# Antibody Recognition of the Protease Prp

The target was the ribosomal processing cysteine protease Prp from Enterococcus.

Target sequence: MIKAIFKKSNNSFIEYEVTGHAHYAESGKDIVCAGVSTLFITITNQLLCKSYVKLHDQRVSILNPNEIDNGLVEALLCGLYDIQQNYPDHVLVEVVEVGNMIDANKVTVGTINLGYD

Starting antibody Fv: VH: QVELVQSGAEVKKPGESLKISCKGSGYTFTNYFIGWVRQAPGKGLEWMGIINPRESDTRYSPSFQGQVTISADKSISTAYLQWSSLKASDTAMYYCARKQEVFLIGPFAYWGQGTLVTVSS VL: DIALTQPASVSGSPGQSITISCTGTSSDLGRYDVFSWYQQHPGKAPKLMIYEVTERPSGVSNRFSGSKSGNTASLTISGLQAEDEADYYCSSLDFSQNISVFGGGTKLTVL

Co-folded model of the target and the binder:
């Protein structure tokens, strides 16, 4: 099962993380994994290029999110909700309200790693 | 190794145009932001702006917005800083620098040698 | 509109420890680890010494260390040496404008 957790503070998205596997079909034919991966890569790459964002594996932390950042994260959230609605046994999406989630994090080197096949 | 090589020193008159260059080598040029930093004679460092060479997306410090143009030609791995009309107050050393990582956040880890621009009548 | 304030100069004798301060005006600088430090010798390009408040790039001596308290970052140089004589700049982020800024710089003199 894919698990997507979105964290909010003061009406802003400060973090999201997408982990696990859909196990809907074999690697290379899993349309659920492919859909999740496309949404995650597309939105995360825009945030990395446009905003102050730290990446740790599949966990994305947004420092001082602005209105555009929140719009991009909302697009990801809505897309994953649509996939969950059609494949409820393969994708779980949660939104939680938290305190300040930004600790002294290091910037992660390299390309985005989704952990999907 | 990562290397940033800037164009040579320039001596110009007020009102002239100028385009200086910063050629990156030893890495994938389109994966890393390039910034420009000014240092007037005897003064400190000033962050001018930054470019994402993949998308040609730029950001400028308010002090430099509308005063210079930052651009890149990814086919030759080169970033540019350009003035349409130089002023005497543009006399400075200009550095290009590359981000440590592929992210927008983070420090300038690699620096060009600098380009001295002198604007005088 | 972040201003990073550094002392204009500091001095020390060989073997001593010295600290250079950098104070920002935004509480966001206390919340996030976004300070960096650069060393610049006369006629040379700046060199990254510290990033993310405390991290040293490969090849930077462990005599250089960084810390933060509230909105104030500090660069500490232990075992001061003649070659440490240089200008030192802090740098951080202006989150309101999504740009970077430099401090005014500190000249370190080794006596």
């Amino acid at each position: 099962m894919i698990k997507a957790i979105f964290k909010k503070s003061n009406n802003s998205f400060i973090e999201y993380e997408v982990t696990g596997h859909a196990h809907y079909a074999e690697s290379g034919k899993d349309i659920v994994c492919a859909g999740v991966s496309t949404l995650f890569i597309t939105i995360t790459n825009q945030l990395l290029c446009k905003s102050y964002v730290k990446l740790h594996d599949q966990r994305v932390s947004i420092l001082n999110p602005n209105e555009i950042d929140n719009g991009l994260v909302e697009a990801l959230l809505c897309g994953l909700y649509d996939i969950q609605q059609n494949y409820p046994d393969h994708v779980l999406v949660e939104v939680v309200e938290v305190g300040n989630m930004i600790d002294a994090n290091k910037v992660t080197v390299g390309t985005i790693n989704l952990g999907y096949d | 190794q990562v290397e940033l090589v800037q164009s040579g020193a320039e001596v110009k008159k007020p009102g002239e145009s100028l385009k200086i260059s910063c050629k990156g080598s030893g890495y994938t040029f389109t994966n890393y932001f390039i910034g420009w930093v000014r240092q007037a004679p005897g003064k400190g460092l000033e962050w001018m702006g930054i470019i994402n060479p993949r998308e040609s997306d730029t950001r400028y410090s308010p002090s430099f917005q509308g005063q210079v143009t930052i651009s890149a030609d990814k086919s030759i791995s080169t970033a540019y800083l350009q003035w349409s009309s130089l002023k005497a107050s543009d006399t400075a050393m200009y550095y290009c620098a590359r981000k440590q990582e592929v992210f927008l956040i983070g420090p300038f880890a690699y620096w060009g040698q600098g380009t001295l621009v002198t604007v005088s009548s | 509109d972040i201003a990073l304030t550094q002392p204009a100069s500091v001095s020390g004798s060989p073997g001593q420890s010295i600290t250079i301060s950098c104070t920002g005006t935004s509480s966001d600088l206390g919340r996030y680890d976004v300070f960096s430090w650069y060393q610049q010798h006369p006629g040379k390009a700046p060199k990254l010494m510290i990033y993310e408040v405390t991290e040293r790039p490969s090849g930077v001596s462990n005599r250089f260390s960084g810390s933060k308290s509230g909105n104030t970052a500090s660069l500490t140089i232990s075992g001061l040496q003649a070659e440490d004589e240089a200008d030192y700049y802090c740098s951080s982020l202006d989150f309101s404008q999504n740009i970077s800024v430099f401090g005014g710089g500190t000249k370190l003199t080794v006596l």

All structures and effects described here were computed by a predictive model, not measured.

## The heavy-chain loops and CDR-L1

Round 1 tested H:Leu104→Phe against the starting design, the first reference (H: and L: mark the antibody's heavy and light chains, target residues have no prefix, and each chain is numbered sequentially). This CDR-H3 leucine lay against Ser51 and Tyr52 and shared a main-chain hydrogen bond with Leu48. Predicted binding went down. The variant could not be placed reliably on the target, perhaps because the ring fitted poorly where the leucine had sat.

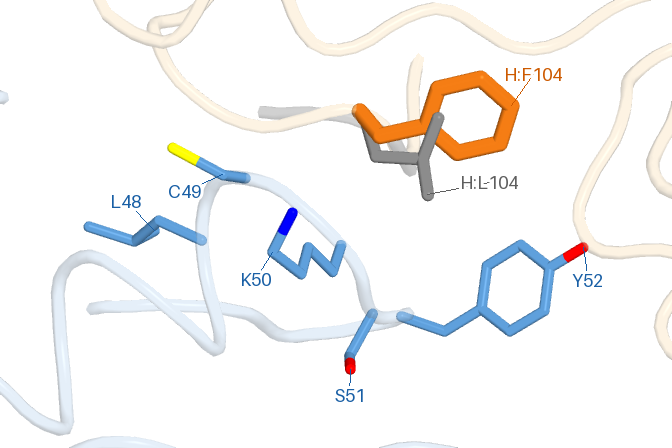
H:Leu104→Phe is shown with Leu48, Ser51 and Tyr52, the old side chain in gray, the new in orange and target residues in blue. Each close-up shows one of several predicted models, with close polar atoms joined by dashes; the text follows the consensus of the predictions, so the two can differ.

Round 2 combined H:Glu101→Val/L:Asp33→Glu. The CDR-H3 glutamate had no persistent target contact, while the CDR-L1 aspartate rested on Ala104. With both installed, the antibody was predicted to be a far inferior binder. No dependable binding geometry emerged, and neither mutation could be blamed alone.

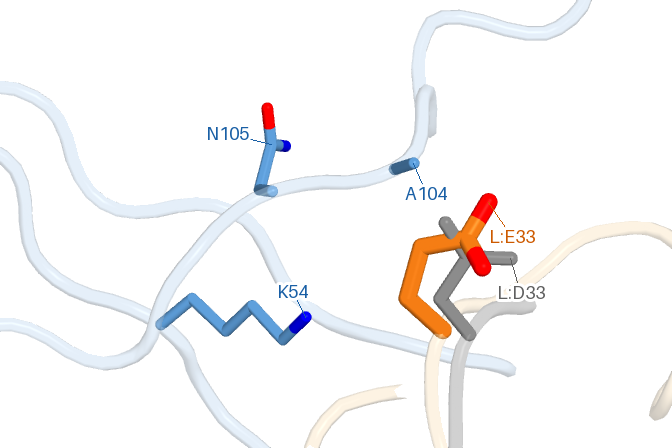
L:Asp33→Glu is overlaid on the reference pose near Lys54, Ala104 and Asn105.

Round 3 made L:Asp28→Glu, at a CDR-L1 residue that only grazed Asn64. Introducing it left the computed affinity about unchanged, and the reference was kept. Glutamate grazed Asn64 too, suggesting that an extra methylene mattered little at this edge.

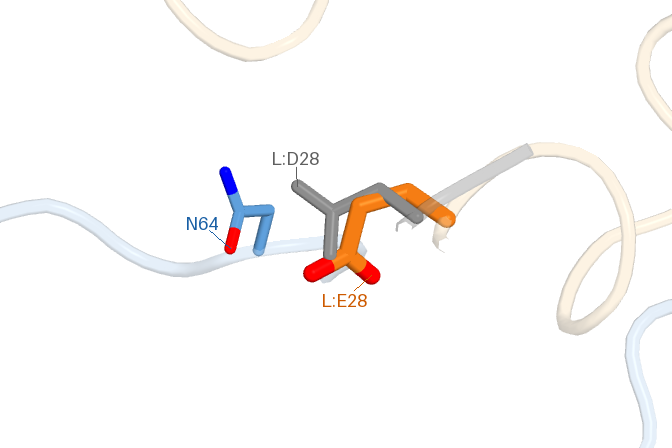
L:Asp28→Glu is shown beside Asn64.

Round 4 tried H:Arg59→His in CDR-H2, where arginine hydrogen-bonded to the Lys50 backbone. Per the model, the mutation probably impaired recognition. The variant's placement was uncertain, although the shorter histidine may have been unable to reach that backbone.

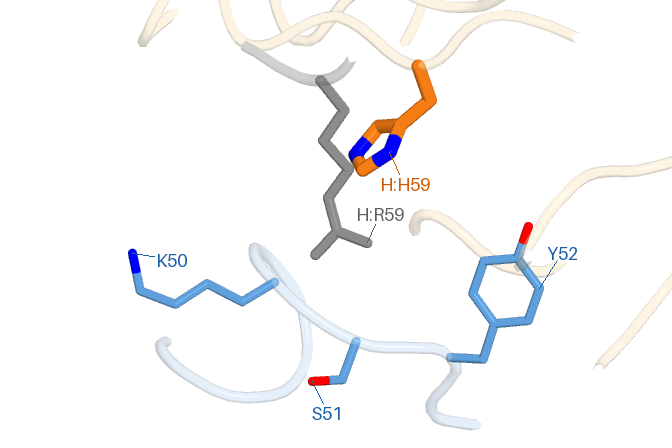
H:Arg59→His is shown with Lys50, Ser51 and Tyr52.

Round 5 returned to the glutamate that lacked a lasting target contact, with H:Glu101→Ser. Following this mutation, the complex was predicted to be less stable. It had no well-defined arrangement, and direct contacts did not explain the loss.

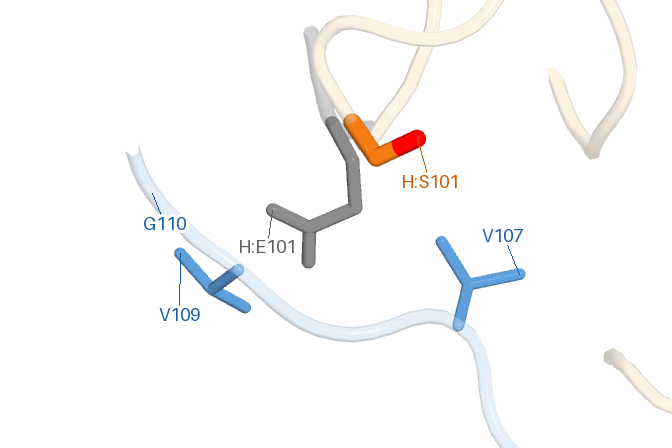
H:Glu101→Ser is overlaid on the reference pose near Val107, Val109 and Gly110.

## CDR-H3 against the target helix

Round 6 removed a side chain with H:Phe103→Gly. The ring had leaned on Leu48, in a target helix, and on Leu55. Predicted binding went up, and the variant became the reference. Glycine only brushed Leu48, so added contact did not account for the gain. Losing the ring may have relieved crowding, or glycine's backbone freedom may have let the loop settle better.

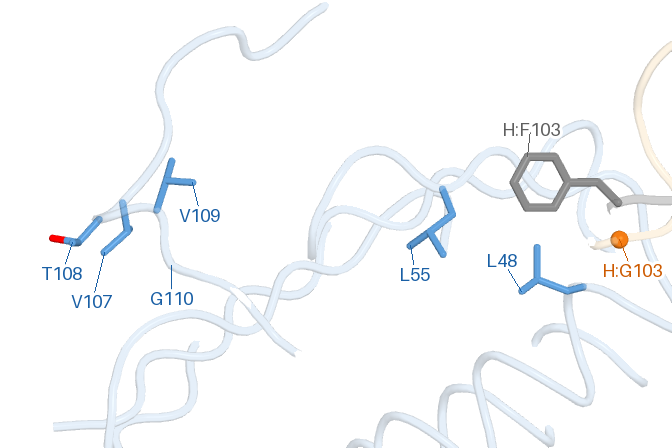
H:Phe103→Gly is shown with Leu48, Leu55 and Val107 through Gly110.

Round 7 paired H:Asn31→Leu/H:Leu104→Tyr. The CDR-H1 asparagine had no regular partner on the target, whereas H:Leu104 had supplied the main-chain bond to Leu48 and contacts with Ser51 and Tyr52. The result was modelled as an inferior binder and set aside. H:Leu31 likewise found no partner, and the antibody shifted on the target. H:Tyr104 touched Cys49 and Tyr52 and hydrogen-bonded to the Cys49 backbone, while H:Val102 moved against Leu48. Together with round 1, this suggested that position 104 accommodated rings poorly, though the tyrosine was not tested alone.

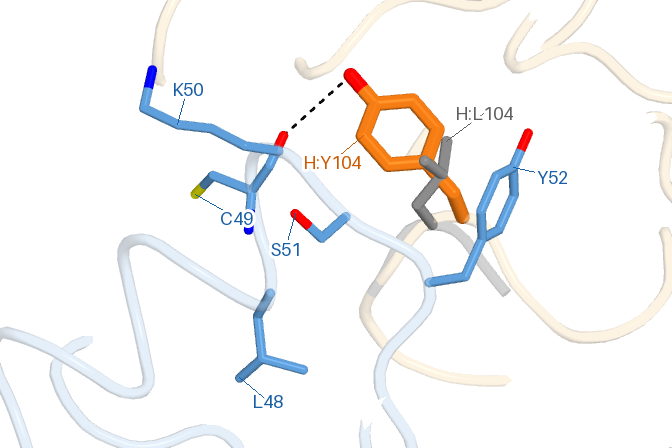
H:Leu104→Tyr is shown beside Leu48 through Tyr52, with the reference antibody overlaid on the new pose.

## The side chains around Tyr52

Round 8 introduced L:Leu93→Trp in CDR-L3, where leucine touched the target's loop residue Tyr52. This sharply decreased the predicted affinity. No trustworthy complex was obtained, plausibly because the bulky indole had too little room beside the tyrosine.

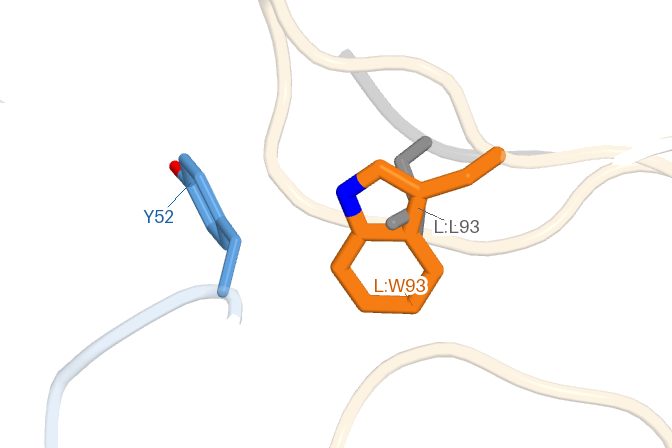
L:Leu93→Trp is shown next to Tyr52.

Round 9 combined L:Leu93→Val/L:Asn98→Lys. Both original residues lay against Tyr52, and the asparagine also made a backbone hydrogen bond to it. According to the model, the pair probably enhanced recognition, and both entered the reference. Those Tyr52 contacts persisted and L:Lys98 also reached Ser51, although the bond from H:Arg59 to Lys50 was lost. Lysine's long methylene chain may have covered more of the loop, or valine may have eased the fit, but their contributions were not separated.

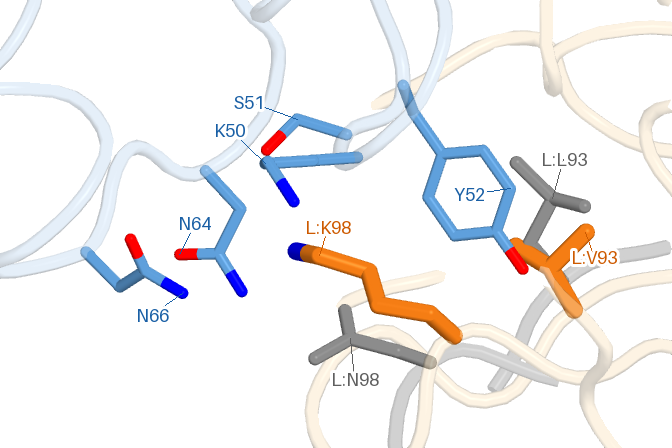
L:Leu93→Val/L:Asn98→Lys is shown with Lys50, Ser51, Tyr52, Asn64 and Asn66.

Round 10 tested H:Ile105→Lys/L:Val93→Phe. In the reference, the CDR-H3 isoleucine contacted Tyr52, Val53, Lys54 and Leu63, and the valine contacted Tyr52. Afterward, the computed complex was far less stable, with no reliable orientation. A positive charge on a largely nonpolar patch near Lys54 could have been costly, as could another ring at light-chain position 93.

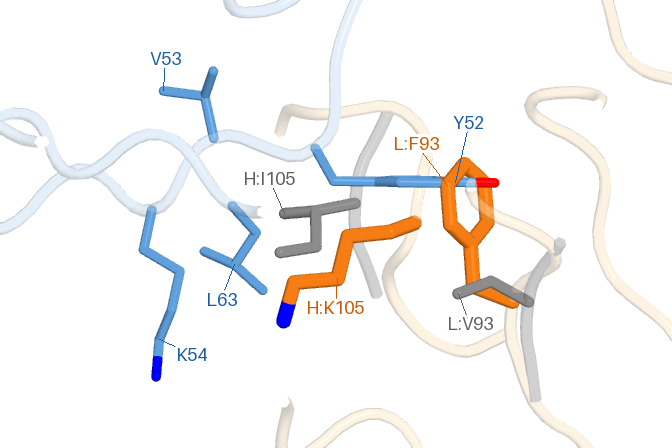
H:Ile105→Lys/L:Val93→Phe is overlaid on the reference pose with Tyr52, Val53, Lys54 and Leu63.

Round 11 made L:Phe95→His, at a CDR-L3 ring that spanned Tyr52, Leu63 and Asn64. Predicted binding fell steeply, and the model settled on no clear binding mode. The smaller, more polar imidazole was probably a poor substitute for phenylalanine against tyrosine and leucine.

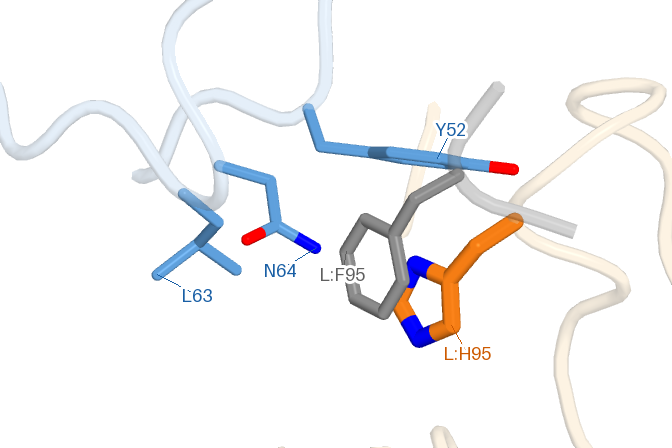
L:Phe95→His is shown with Tyr52, Leu63 and Asn64.

## The loop and strand from Ser51 to Lys54

Round 12 exchanged isomers with H:Ile105→Leu, at the residue resting on Tyr52, Val53, Lys54 and Leu63. With leucine installed, the antibody was predicted to be a superior binder and became the reference. Leucine kept these contacts except the one with Val53. Moving the side-chain branch away from the backbone may have improved the fit, but the contacts alone did not explain the gain.

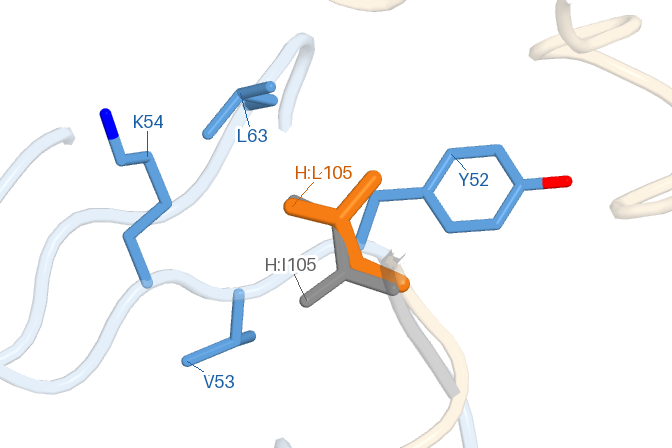
H:Ile105→Leu is shown with Tyr52, Val53, Lys54 and Leu63.

Round 13 tried L:Lys98→Val, where lysine lay along Ser51 and Tyr52. Introducing valine decreased the computed affinity, so lysine stayed. Valine touched Tyr52 but not Ser51, while H:Leu105 gained a contact with Val53. Since asparagine had also missed Ser51, reach seemed to matter here, although charge might have contributed.

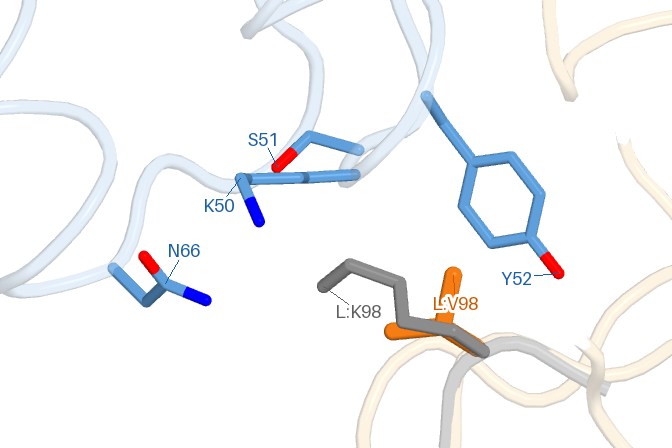
L:Lys98→Val is shown with Lys50, Ser51, Tyr52 and Asn66.

Round 14 tested H:Leu105→Phe, where leucine met Tyr52, Lys54 and Leu63. Per the model, recognition probably stayed about the same, and the reference was retained. Phenylalanine met the same residues, suggesting that this patch had room for a larger nonpolar group without rewarding it.

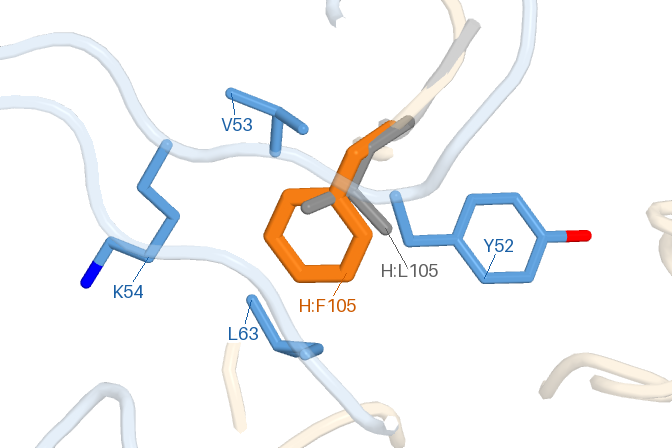
H:Leu105→Phe is shown with Tyr52, Val53, Lys54 and Leu63.

## The whole interface

The best design was the reference from round 12, carrying H:Phe103→Gly/H:Ile105→Leu/L:Leu93→Val/L:Asn98→Lys. It was predicted to bind far better than the start, and its interface was modelled with confidence.

Final antibody Fv: VH: QVELVQSGAEVKKPGESLKISCKGSGYTFTNYFIGWVRQAPGKGLEWMGIINPRESDTRYSPSFQGQVTISADKSISTAYLQWSSLKASDTAMYYCARKQEVGLLGPFAYWGQGTLVTVSS VL: DIALTQPASVSGSPGQSITISCTGTSSDLGRYDVFSWYQQHPGKAPKLMIYEVTERPSGVSNRFSGSKSGNTASLTISGLQAEDEADYYCSSVDFSQKISVFGGGTKLTVL

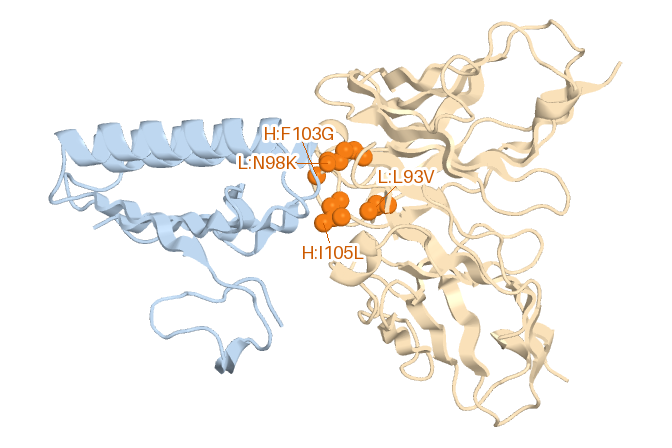
The final complex is shown with the target in pale blue, the antibody in pale orange and side chains that differ from the start as orange spheres.

The predictions favored a binder that surrounded Tyr52 with well-fitted, mostly nonpolar surfaces. From CDR-H3, this meant H:Leu104, with its main-chain bond to Leu48, and H:Leu105, where phenylalanine served about equally, both preceded by the minimal H:Gly103. From CDR-L3, it meant the compact L:Val93, the nonpolar ring of L:Phe95 and the long L:Lys98 reaching Ser51, with L:Ile99 making a backbone hydrogen bond to Tyr52.

Around this center, H:Phe33 rested on Cys49, L:Tyr32 engaged Leu63 and Asn64, and L:Glu52 formed a salt bridge with Lys54, although none of these was varied. H:Arg59 again bonded to the Lys50 backbone in the final complex.

The predictions disfavored aromatic rings at heavy-chain position 104 and light-chain position 93, histidine in place of H:Arg59 or L:Phe95, and valine in place of L:Lys98. They also favored keeping H:Glu101 despite its lack of a lasting contact. Lysine at heavy-chain position 105 was suspect, but was seen only alongside another mutation.